Engineer: The target is a STAS domain-containing protein from Tateyamaria: MTEQILLPSRLDAKELSAFAPRLTRACSGGQVHLDASNVTHMGALAAQLIIAAARAQYAQGGTLEISAISDRAGRQLAMMGLTPEHLSEGAP

The starting antibody Fv, numbered sequentially along each chain, is: VH: QVQLVQSGAEVKKPGSSVKVSCKASGYTSTSRPFHWVRQAPGQGLEWIGVIFTGSGYTAYNQKFKGRATITADKSTSTAYMELSSLRSEDTAVYYCARPVASSNNPGGLIPVWGQGTLVTVSS VL: QIQLTQSPSSLSASVGDRVTITCSASSSVNNIYWYQQKPGKAPKAWIYKTSNLQSGVPSRFSGSGSGTDYTLTISSLQPEDFATYYCQQHDGDIHTFGGGTKVEIK

Predicted starting complex, target first:
Amino acid sequence: MTEQILLPSRLDAKELSAFAPRLTRACSGGQVHLDASNVTHMGALAAQLIIAAARAQYAQGGTLEISAISDRAGRQLAMMGLTPEHLSEGAP
Amino acid sequence: QVQLVQSGAEVKKPGSSVKVSCKASGYTSTSRPFHWVRQAPGQGLEWIGVIFTGSGYTAYNQKFKGRATITADKSTSTAYMELSSLRSEDTAVYYCARPVASSNNPGGLIPVWGQGTLVTVSS
Amino acid sequence: QIQLTQSPSSLSASVGDRVTITCSASSSVNNIYWYQQKPGKAPKAWIYKTSNLQSGVPSRFSGSGSGTDYTLTISSLQPEDFATYYCQQHDGDIHTFGGGTKVEIK
């Protein structure tokens, strides 16, 4: 089963509170694709949430992939020393 | 089409080290870890460890901690496994293996295997 | 590290026989993965997440189980099924394999 999720443009604390339950429900051991093409604001909390979701997926035999990412979000991850691959790996 | 191609067979003396390489191709949109597994002649599969190439994080079977070192070069999509202080019981075929991202392949499965590298340790 | 014990270590069977292989974990696991290996070849992924067949795996194969006890069953053994079968699990980042079950021609 594949779940496709379009991320909102801003991933600040308020948007994450609304978004996290949806992500948690999608992480049921299938395949999750996150579309970050519309993201203009990617902070450390959002990155950590995505890593935790990817790790939870691997624990259940599932996967999580970032299927697309905006240039701005990609640069914001890079400033934190992260990449979309880091997020998808779910490494501790 | 994903493929893993390993370096050639090695003959080593006890006490030395060996480094086996594994080059991945056909992975276009997904970063996945490299696993190393060995199989001694007539014996079962033995997991050595894994590297997550994005972060560089590694984990090892306790049996091989201190002797095995797994590294990767992300720019060439190549992983390496080095085993030191070789003994005759380290004679085995060494495999690299990777998961793939697809609609039906879960993260815990290791479906893509290299051809194997025979390492013979003899005096 | 979780240990996986496969039983039996080997078996002899005839074409058409029903074959059951067990894999017991030292503590509860979420899923078991199965691999088929023929002599001189790398293992092939066979069953994932306990009961799901990989593409191309014949429907005579099935997997089941939960907790600590898992099985692979071949309902009617065929000549191409003579191989060694391994179970595998992962607990976080650590993977372990069972000792294998060799299925031989009687």

Analyst: All structures here, and all verdicts on whether a swap helps, harms or preserves binding, are computed rather than measured.

Engineer: In CDR-H1, VH R32 forms a salt bridge with target E65. What does R32→F do?

Analyst: The mutant scores below the parent and has no reliable pose. Phenylalanine cannot pair with that carboxylate, which probably explains the drop. A swap is carried forward only if it beats the parent.

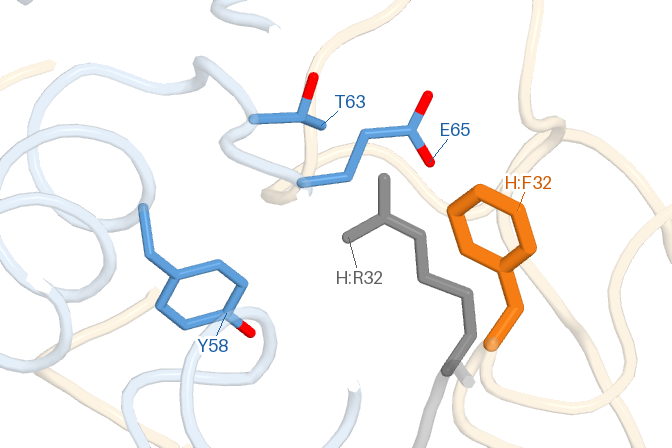
VH R32→F, with the old side chain gray, the new one orange, and target Y58, T63 and E65 blue. Here and below, any dashes link polar atoms that lie close in one sampled model; only those that persist from model to model count as bonds in the text.

Engineer: VH S55, in CDR-H2, rests against target H86 and hydrogen-bonds to E89 through both backbone and side chain. What about S55→T?

Analyst: Predicted binding is reduced, and the pose is uncertain. Threonine keeps a hydroxyl, but its extra methyl may crowd the site or misalign those bonds.

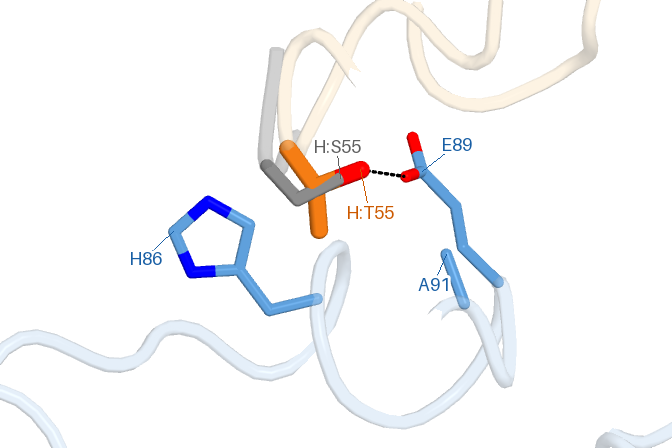
VH S55→T beside target H86, E89 and A91.

Engineer: And VH S31→R, where the CDR-H1 serine touches target E85?

Analyst: Predicted affinity is lower, with no trustworthy placement. Arginine might seem suited to a glutamate neighbour, but perhaps it is too bulky here.

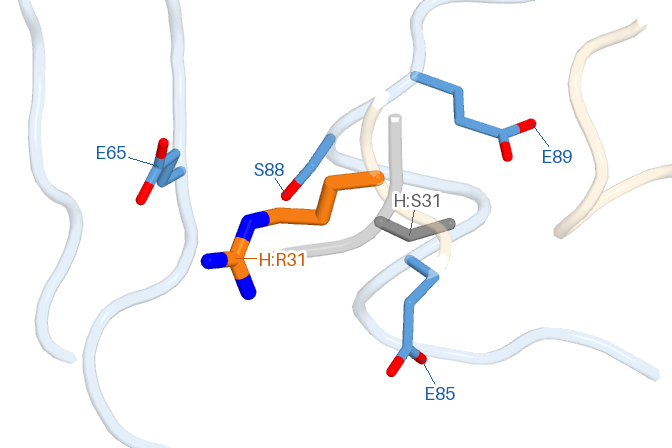
VH S31→R with target E65, E85, S88 and E89.

Engineer: VH Y57 in CDR-H2 lies against target A91 and P92. How does Y57→N fare?

Analyst: It scores below the parent. Its contacts are uncertain, but a small amide probably cannot replace a ring covering those nonpolar loop residues.

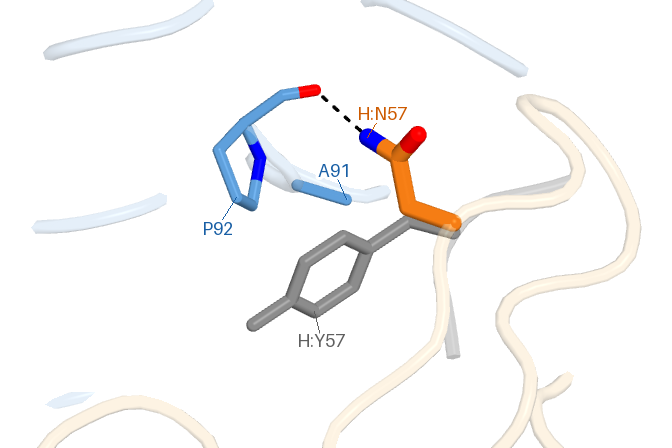
VH Y57→N near target A91 and P92.

Engineer: The backbone of VH G54, also in CDR-H2, hydrogen-bonds to target E89. What happens with G54→R?

Analyst: Predicted binding is sharply reduced, and no dependable pose emerges. There may be too little room for so long a side chain beside the target helix.

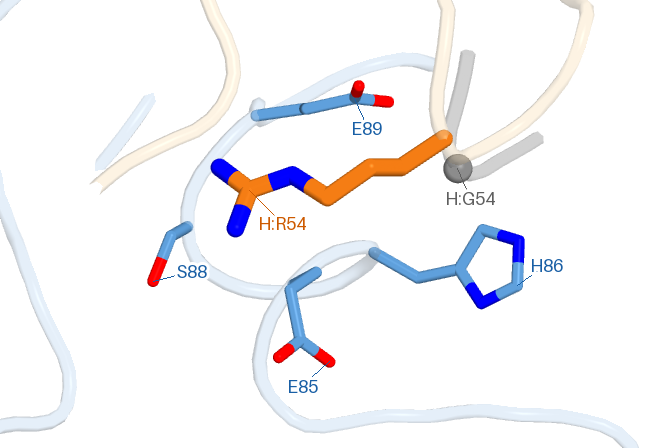
VH G54→R with target E85, H86, S88 and E89.

Engineer: In CDR-H3, VH G107 makes backbone-to-backbone hydrogen bonds with target G61 and G62. What about G107→P?

Analyst: The modelled interface deteriorates, leaving the pose unresolved. Proline lacks an amide hydrogen and restricts the backbone, and either could disrupt that pairing.

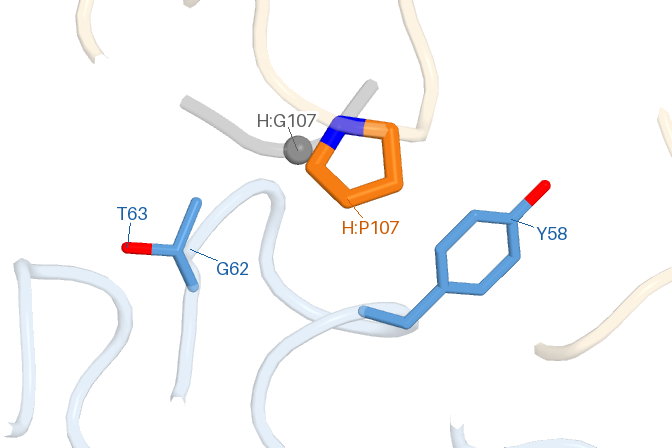
VH G107→P beside target Y58, G62 and T63.

Engineer: VH F52 in CDR-H2 presses against target E89 and A91. And F52→V?

Analyst: Predicted affinity is far lower. No placement is convincing, but valine is probably too short to fill the ring's space. The starting design remains the parent.

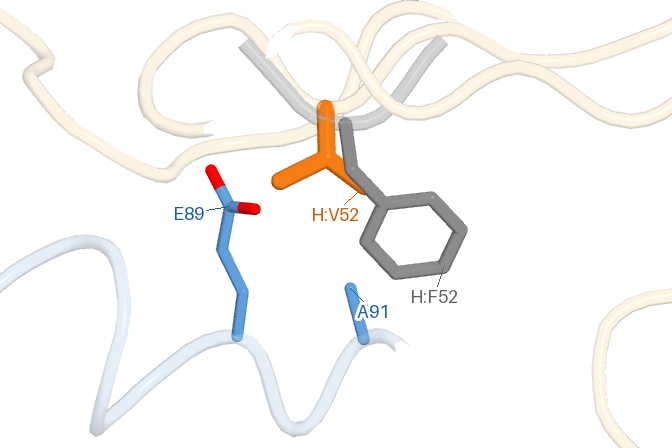
VH F52→V laid onto the parent's pose, with target E89 and A91.

Engineer: VL D93, in CDR-L3, forms a salt bridge with target R55. What does D93→Y do?

Analyst: This mutant scores far above the parent and replaces it. The tyrosine packs against target Y58 and A91 and hydrogen-bonds to the backbone of E89 and G90. Elsewhere, VH S31 gains a hydrogen bond to target E89, while VH G107 loses its bond to G62. A ring that both packs and delivers a hydroxyl to the backbone apparently outweighs the salt bridge.

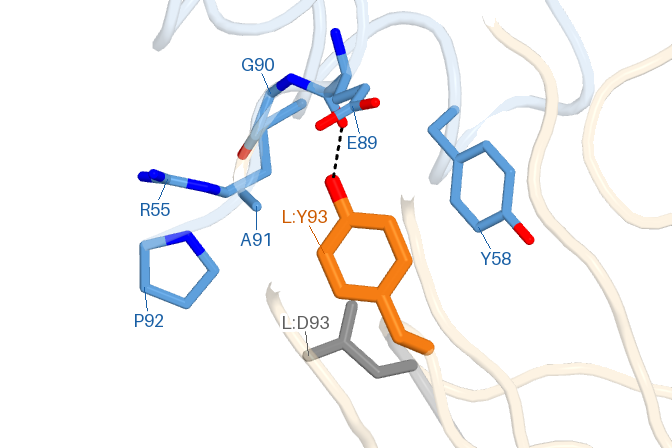
VL D93→Y among target R55, Y58, E89, G90, A91 and P92.

Engineer: On that parent, what about VH G54→A, at the glycine whose backbone bonds to target E89?

Analyst: Predicted binding is improved, so the swap is kept. Alanine retains the bond and nestles against target E85, H86 and E89, although VL Y93 loses contact with A91. A methyl seems to fill a small space against the helix that cannot take arginine.

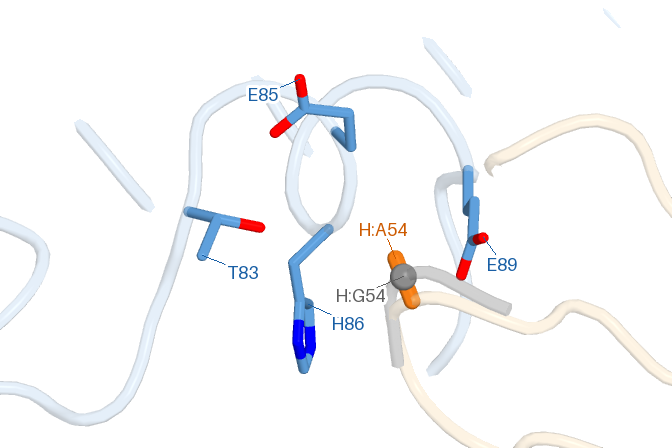
VH G54→A with target T83, E85, H86 and E89.

Engineer: VL Y93 now lies against target R55 and Y58, still bonded to the E89 and G90 backbone. How does Y93→T fare?

Analyst: The modelled interface deteriorates badly. Threonine only grazes target P92. VH F52 gains contact with target A91, but VH T53 and S103 lose their backbone bonds to E89 and Q31, respectively. Threonine's hydroxyl presumably cannot reach as far as tyrosine's.

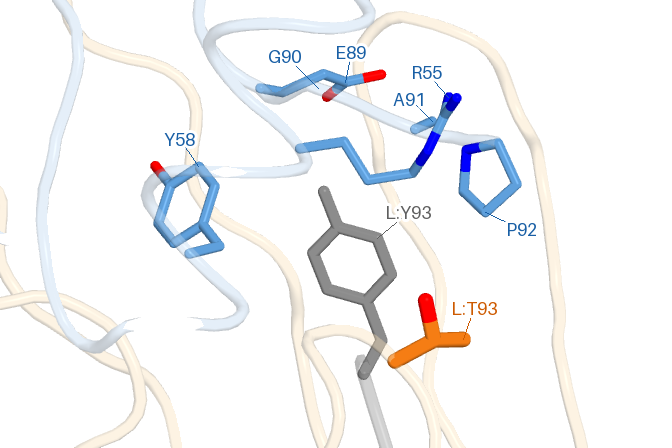
VL Y93→T with target R55, Y58, E89, G90, A91 and P92.

Engineer: VL Y33 in CDR-L1 just brushes target G61. What about Y33→H?

Analyst: Predicted binding is essentially unchanged, and the parent keeps tyrosine. Histidine makes no lasting target contact. VH G107 regains its bond to target G62, VL N30 packs against A59, and VL H90 bonds to the Y58 backbone. These gains bring no clear benefit, which the contacts leave unexplained.

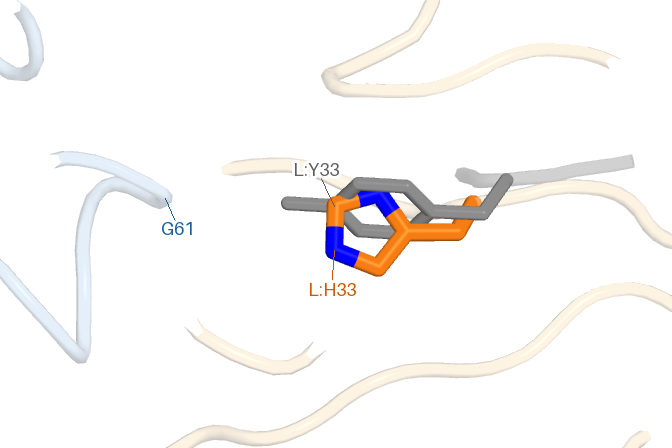
VL Y33→H near target G61.

Engineer: VH T53 in CDR-H2 bonds through its backbone to target E89. And T53→R?

Analyst: That scores below the parent. The bond survives, but packing is lost between VH A54 and target E89, and between VL K49 and target G61. Arginine gains no salt bridge and may nudge the binder out of position.

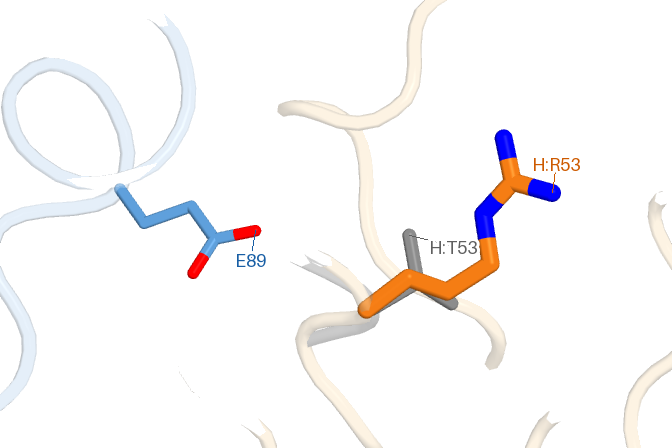
VH T53→R beside target E89.

Engineer: What does VL Y93→E do, replacing the tyrosine that touches target R55 and Y58 and bonds to E89 and G90?

Analyst: Predicted affinity is lower. Glutamate rests on target P92 without pairing with R55. VH F52 gains contacts with target G90, A91 and P92, but VH T53 loses its E89 bond, VH A54 its E89 packing and VH S55 its H86 packing. The tyrosine may help hold CDR-H2 in register against the helix.

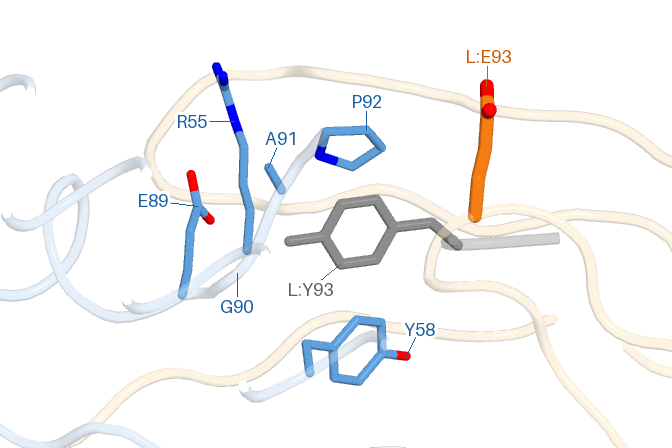
VL Y93→E among target R55, Y58, E89, G90, A91 and P92.

Engineer: VH P99 in CDR-H3 has no consistent contact with the target. What happens with P99→E?

Analyst: The modelled interface improves, and this becomes the parent. Glutamate packs against target Y58 and hydrogen-bonds to it. VH T30 gains packing with target E65, while VH R32 loses its E65 salt bridge and VH S103 its Q31 bond. Engaging the target tyrosine probably outweighs those losses, though removing proline may also relax the loop.

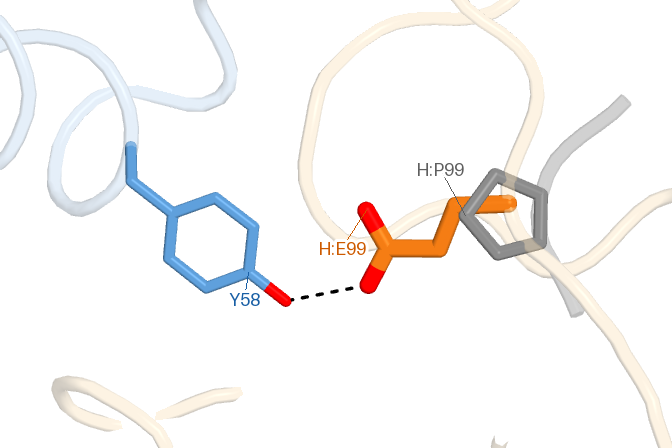
VH P99→E beside target Y58.

Engineer: VH S31 still touches target E85. What about S31→A?

Analyst: It scores level with the parent, so serine stays. Alanine has no persistent target contact, suggesting that this touch matters little as long as the residue is small.

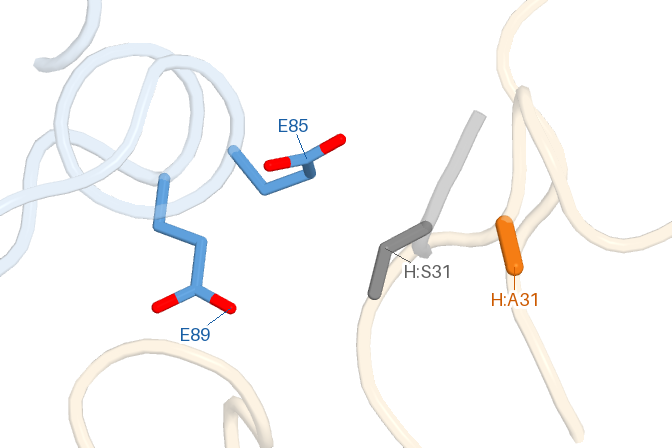
VH S31→A with target E85 and E89.

Engineer: Which design ranks highest overall?

Analyst: The one combining VL D93→Y, VH G54→A and VH P99→E. It scores far above the start, and its interface is predicted with confidence: VH: QVQLVQSGAEVKKPGSSVKVSCKASGYTSTSRPFHWVRQAPGQGLEWIGVIFTASGYTAYNQKFKGRATITADKSTSTAYMELSSLRSEDTAVYYCAREVASSNNPGGLIPVWGQGTLVTVSS VL: QIQLTQSPSSLSASVGDRVTITCSASSSVNNIYWYQQKPGKAPKAWIYKTSNLQSGVPSRFSGSGSGTDYTLTISSLQPEDFATYYCQQHDGYIHTFGGGTKVEIK

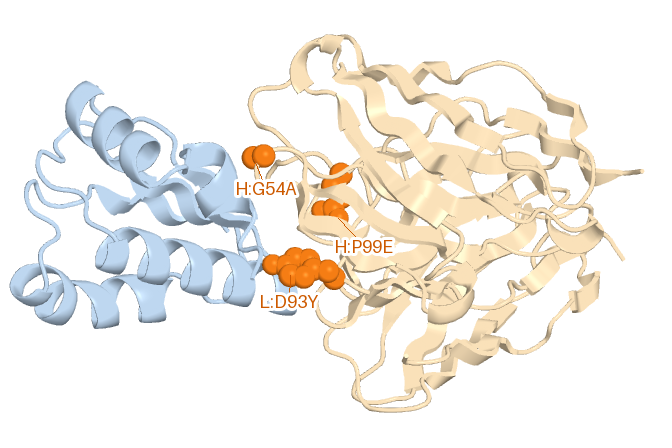
The whole final complex, with the target pale blue, the binder pale orange, and side chains that differ from the start as orange spheres.

Engineer: What does this target want from a binder?

Analyst: The predictions favor engaging target Y58 and the stretch from E85 to P92. Tyrosine at VL 93 spans both, and glutamate at VH 99 gives Y58 a hydrogen-bond partner. In CDR-H2, they favor aromatic rings at VH 52 and 57, a small alanine at 54 and serine at 55, with the backbone of 53 to 55 holding target E89. Glycine at VH 107 suits backbone pairing with target G61.

They disfavor arginine at VH 31, 53 or 54 despite the nearby target glutamates, as well as proline at VH 107 and aspartate, glutamate or threonine at VL 93. At VH 32, arginine is preferred to phenylalanine in the starting design, although its salt bridge is absent from the final model. Overall, close fit and well-placed hydrogen bonds appear to count for more than simply matching charges.